# Substitutions in a minibinder against a bacterial ABM domain-containing protein

The target is a bacterial ABM domain-containing protein.

Target sequence: MYTLVATIKLHPGHRDEFIKASRGDATGSIHHEPGCVRFDLLENPTDTNMFYLIEAYENEAAFDAHLNTPHFFRWRDTVTPWFVEPPQVVFMNSLFPTDPVWRHEKKALVKHIPI

Starting binder sequence: MRGVLVKEVELPREASLEEVFKVLEEILGKPINDDPEKHRGKPIFLINYEKDGKKYVALVQHWEKGWFIQIFEKQ

Co-folded model of the target and the binder:
């Protein structure tokens, strides 16, 4: 899988609004992007203004497609004023599970996550 | 491995998209099948390069305080 972690640091006071906006982007990605197989939102427990997005795509073209979706533009426009610094991206190697397992589990995400 | 970060570049907010491409061309050479018009108005996008037999991708962000660019060497 084409996998990445985005690290996002916010100015204080925007935690709950960021979570709400980011759930919209995650939900949109899972439901409307065939090439997005995972989108996790995590918070640093010792710095609640610091968030991690764990994202997995079929390939670079699928990631590029994500960056051009209406739900991504809405997210970016909403959350950008709160950034302390630009989101920091690290590309990862997906060592476990295998790509077929990532694709299979996407079906459960689509089924169980409401639009 | 999809890419290892090798360089970060920052430009002032008032820099044009054309200036971003010019700065990246000085570092990485000509982009692969890409030009400023493909990305006009976008807050974040990818540009692919090949230099000295190696492949690179620039993740370009335009945010409130300027341009922030991460350059990754692809594996």

All structures and effects described here come from computation, and none from experiment.

## L to I at position 17

The likely effect of L to I at binder position 17 is that binding becomes neither stronger nor weaker. Neither side chain keeps up a contact with the target from this position in the first helix, so the starting design remains the current lead.

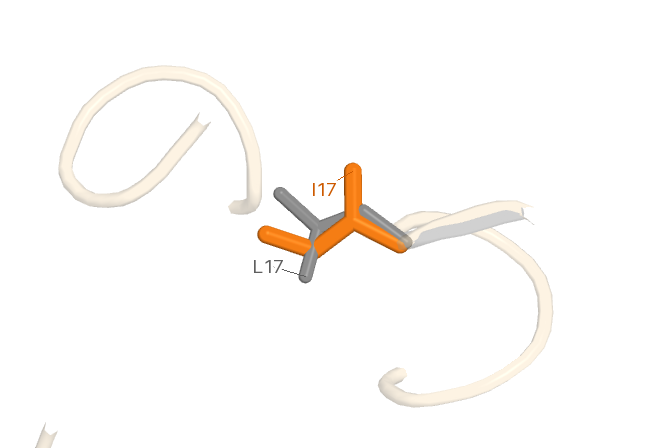
L to I at position 17, with no target residue near enough to draw; close-ups show the old side chain in gray, the new in orange and target residues in blue. Dashes in these pictures mark polar contacts in a single prediction; the text follows the consensus of the predictions, so the two can differ.

## L to E at position 5

Relative to the current lead, L to E at position 5 gives a design predicted to bind equally well. On the first strand, L5 has no lasting target contact, and E5 only grazes the target's V89. The charge probably lies too far out to matter, and L5 stays.

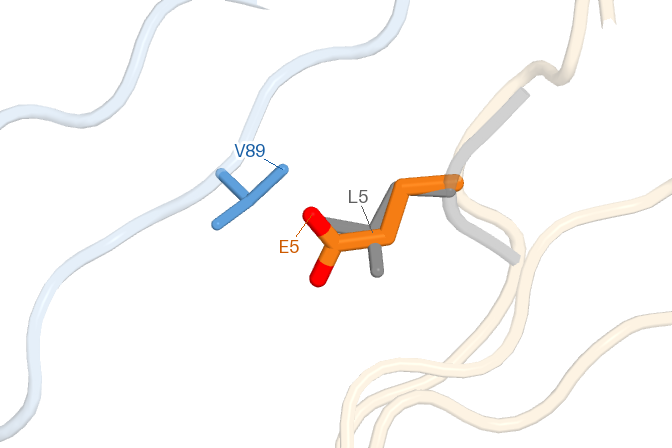
L to E at position 5, with the target's V89.

## Q to A at position 61

With Q to A at position 61, we would expect binding far weaker than the current lead's. From the third strand, Q61 hydrogen-bonds to the target's R76 and the backbone of P87, links that alanine's methyl group cannot supply. The binder's W63 also loses the target's V84, while the binder's F72 gains V89. The glutamine appears to be a polar anchor and is retained.

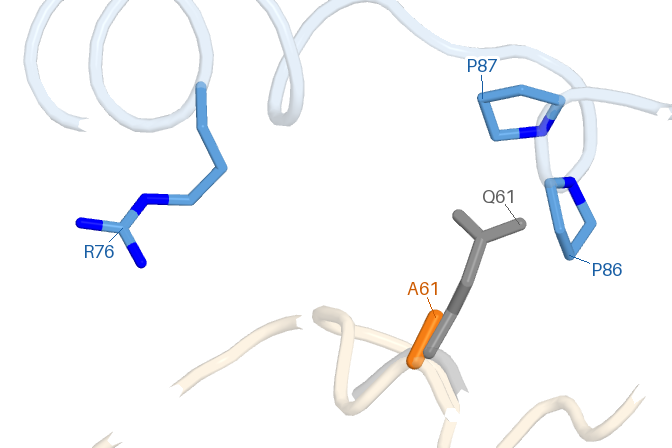
Q to A at position 61, with the target's R76, P86 and P87.

## W to N at position 63

The predicted consequence of W to N at position 63 is a large loss in complex formation. W63, on the third strand, lies against the target loop formed by F83, V84, E85 and P86. With asparagine, the binder cannot be placed reliably on the target. A small amide presumably cannot replace the broad indole surface, so W63 stays.

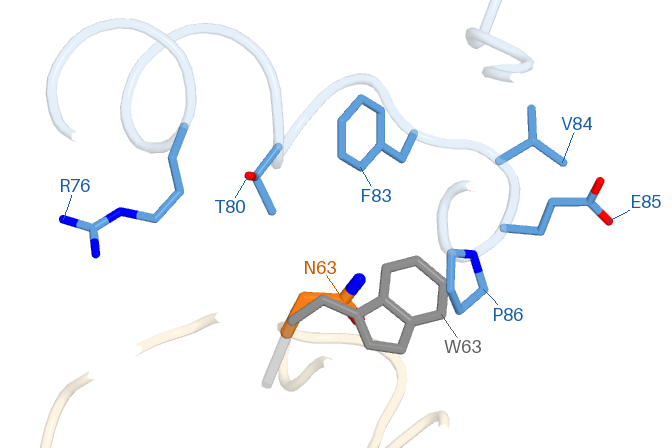
W to N at position 63, with the target's R76, T80 and F83 to P86.

## L to A at position 46

At first look, L to A at position 46 seems to hurt predicted binding badly. L46 extends from the second strand onto E60 and F63 of a target helix, whereas the alanine design has no dependable bound arrangement. Shortening the side chain probably removes essential nonpolar packing, and leucine is kept.

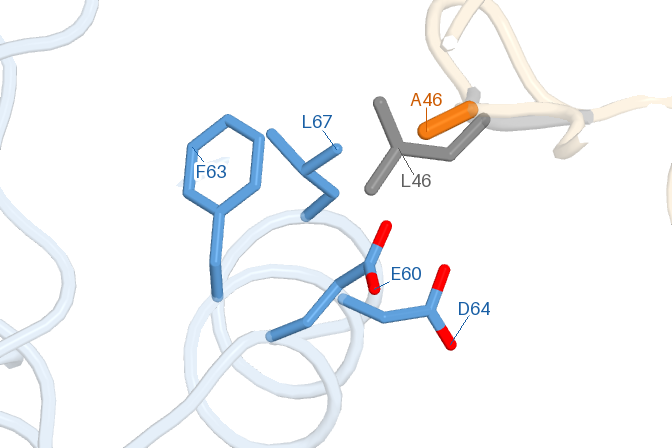
L to A at position 46, with the target's E60, F63, D64 and L67.

## E to K at position 64

E to K at position 64 is likely to leave binding strength where it is. In its loop, the binder's E64 only brushes the target's T80 and P81, while lysine hydrogen-bonds to the backbone of P81 and F83. Such bonds may merely replace bonds to water. The substitution is not adopted.

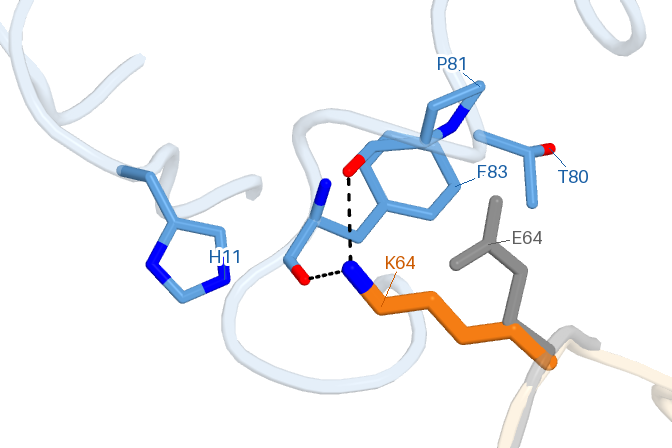
E to K at position 64, with the target's H11, T80, P81 and F83.

## L to N at position 46

Compared with the current lead, L to N at position 46 makes a far poorer predicted binder. Leucine's packing against the target's E60 and F63 gives way to a complex with no trustworthy geometry. Asparagine is near leucine in size but polar, suggesting that the site needs hydrophobic character as well as bulk. L46 remains.

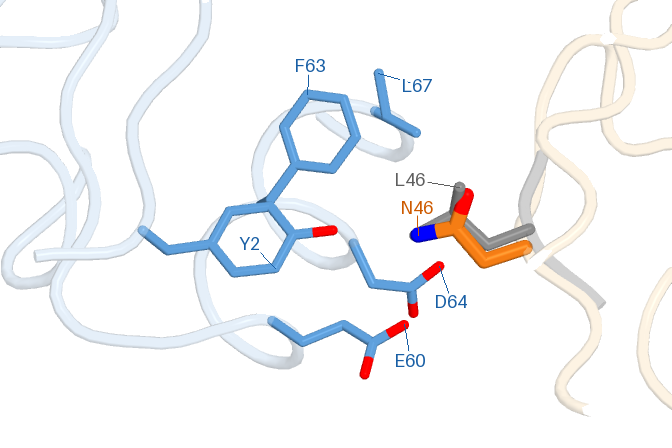
L to N at position 46, with the target's Y2, E60, F63, D64 and L67.

## G to I at position 3

For the design with G to I at position 3, we would expect stronger binding than the current lead's. Glycine, on the first strand, scarcely reaches the target's F91, while isoleucine rests against both F91 and the target's Y2. Covering these aromatic rings plausibly explains the gain, and β-branched residues also suit strands. This design becomes the current lead.

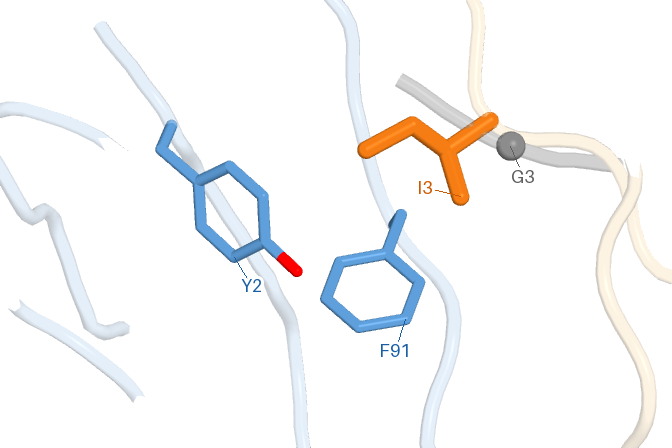
G to I at position 3, with the target's Y2 and F91.

## E to Q at position 64

The modelled consequence of E to Q at position 64 is no real difference in complex formation. Glutamine skims the target's T80 and P81 as glutamate does, and also brushes F83. The negative charge appears dispensable, but the current lead is unchanged.

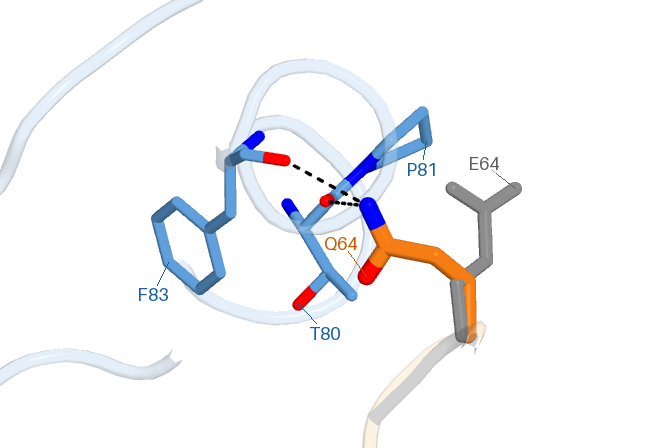
E to Q at position 64, with the target's T80, P81 and F83.

## L to F at position 46

L to F at position 46 seems neutral for predicted binding. In the current lead, L46 sits against the target's E60, F63 and D64, and phenylalanine extends this to L67. The site apparently accepts a larger hydrophobic group without rewarding it, so L46 stays.

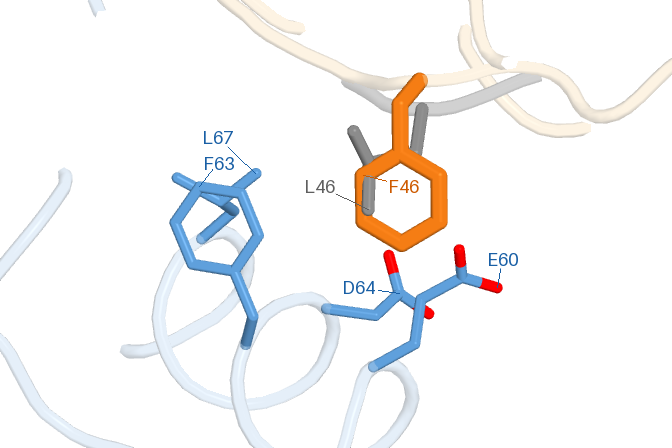
L to F at position 46, with the target's E60, F63, D64 and L67.

## E to V at position 64

The likely result of E to V at position 64 is binding of about the same strength. Valine, like glutamate, makes only glancing contact with the target's T80 and P81, probably too little for its hydrophobicity to count. It is not carried forward.

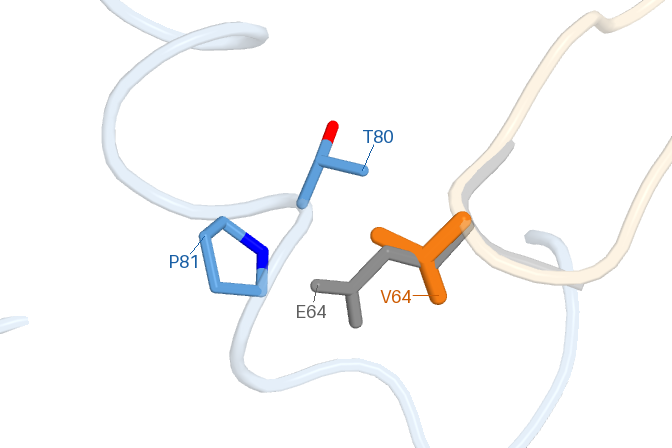
E to V at position 64, with the target's T80 and P81.

## L to I at position 46

Against the current lead, L to I at position 46 yields an equivalent binder in the predictions. Isoleucine keeps the contacts with the target's E60, F63 and D64, and the binder's L59 now meets F63 too. Sufficient nonpolar bulk seems to matter more here than exact shape. Leucine is retained.

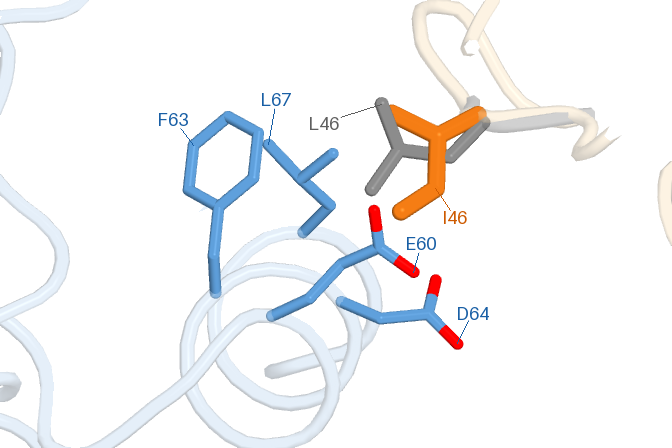
L to I at position 46, with the target's E60, F63, D64 and L67.

## R to Y at position 2

With R to Y at position 2, we would expect binding on par with the current lead's. The binder's R2, on the first strand, only grazes the target's N93, while tyrosine lies against it. Packing on this polar loop residue seems to be worth little, and R2 stays.

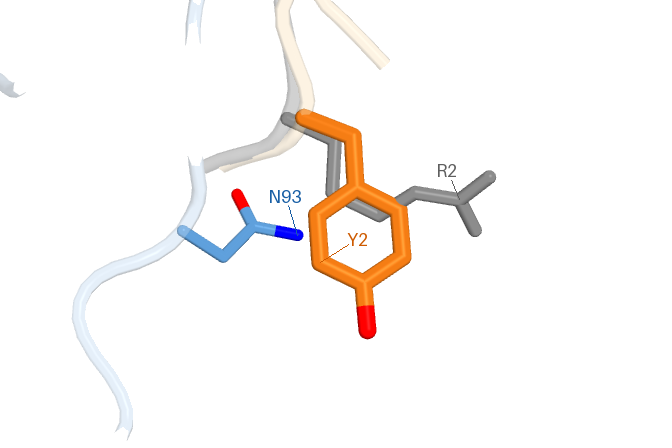
R to Y at binder position 2, with the target's N93.

## E to R at position 64

For complex formation, E to R at position 64 is predicted to make essentially no difference. Arginine trades glutamate's faint contact with the target's T80 and P81 for hydrogen bonds to H11 and the backbone of F83. As with lysine, lost hydration and flexibility may offset the new bonds. E64 is kept.

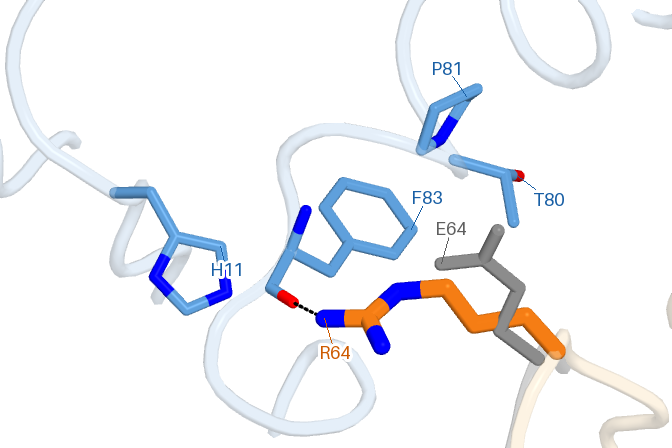
E to R at position 64, with the target's H11, T80, P81 and F83.

## F to T at position 72

F to T at position 72 appears to do serious harm to predicted binding. From the fourth strand, the binder's F72 presses against the target's F91, which threonine hardly reaches. The binder's I3 also loses the target's Y2, suggesting that these residues form one hydrophobic cluster supported by the phenylalanine. F72 stays.

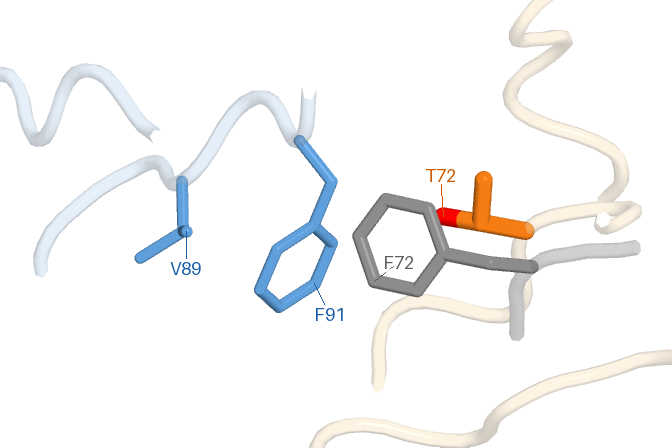
F to T at binder position 72, with the target's V89 and F91.

## E to L at position 64

E to L at position 64 is likely neither to strengthen nor to weaken binding. Glutamate brushes the target's T80 and P81, and leucine only T80. Charged, polar and nonpolar residues all fare alike here, as expected at an interface rim. The current lead stands.

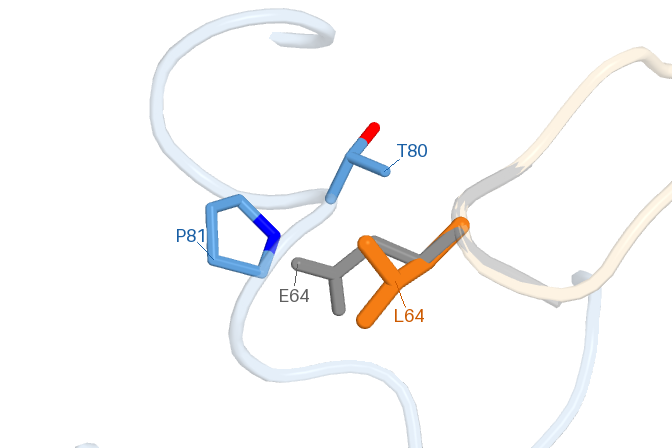
E to L at position 64, with the target's T80 and P81.

## I to V at position 44

Relative to the current lead, I to V at position 44 makes a better predicted binder. On the second strand, valine keeps isoleucine's contacts with the target's L67 and F72 and adds R76. The binder's H62 gains a backbone hydrogen bond to R76, and its Q70 now lies against the target's V89. The smaller side chain may let the surfaces settle closer. This design becomes the current lead.

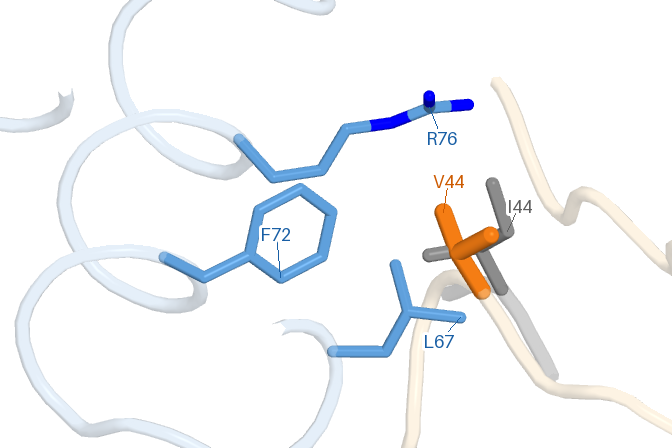
I to V at position 44, with the target's L67, F72 and R76.

## Q to M at position 70

For the design with Q to M at position 70, we would expect binding to match the current lead's. Q70, on the fourth strand, both rests on the target's V89 and hydrogen-bonds to its backbone. Methionine keeps only the packing, its greater hydrophobicity perhaps compensating for the lost bond. Q70 is retained.

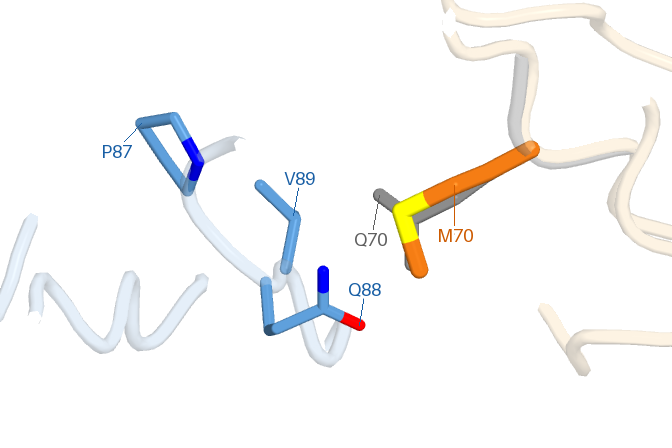
Q to M at position 70, with the target's P87, Q88 and V89.

## The final design

The best design combines G to I at position 3 with I to V at position 44. It is predicted to bind far better than the starting design, with a confidently modelled interface.

Final binder sequence: MRIVLVKEVELPREASLEEVFKVLEEILGKPINDDPEKHRGKPVFLINYEKDGKKYVALVQHWEKGWFIQIFEKQ

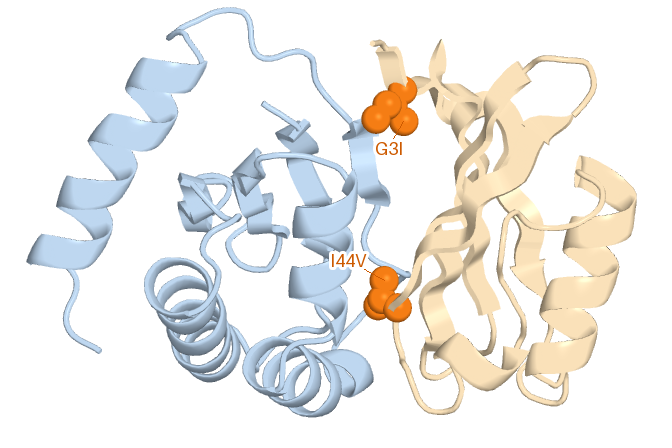
The final complex, with the target in pale blue, the binder in pale orange and the side chains that differ from the start as orange spheres.

## What the target wants from a binder

The predictions favor hydrophobic side chains, presented on strands and sized to each site. Binder position 46 needs a substantial one, L, I or F, against the target's F63, while V does better than I at position 44 beside the target's L67 and F72. The binder's I3 and F72 cover the target's aromatic patch at Y2 and F91, and W63 spans the target's loop from F83 to P86.

Among polar contacts, the predictions support keeping the binder's Q61, which links the target's R76 and P87. The binder's K42 also bonds to the target's N68, and its N48 and K74 to E60, although their importance is untested.

The substitutions to avoid are those that put small or polar residues at binder positions 46, 63 and 72, or strip the amide from position 61. Positions 2, 5, 17, 64 and 70 tolerate the changes tried, but added contacts at the rim, even hydrogen bonds, bring no predicted gain.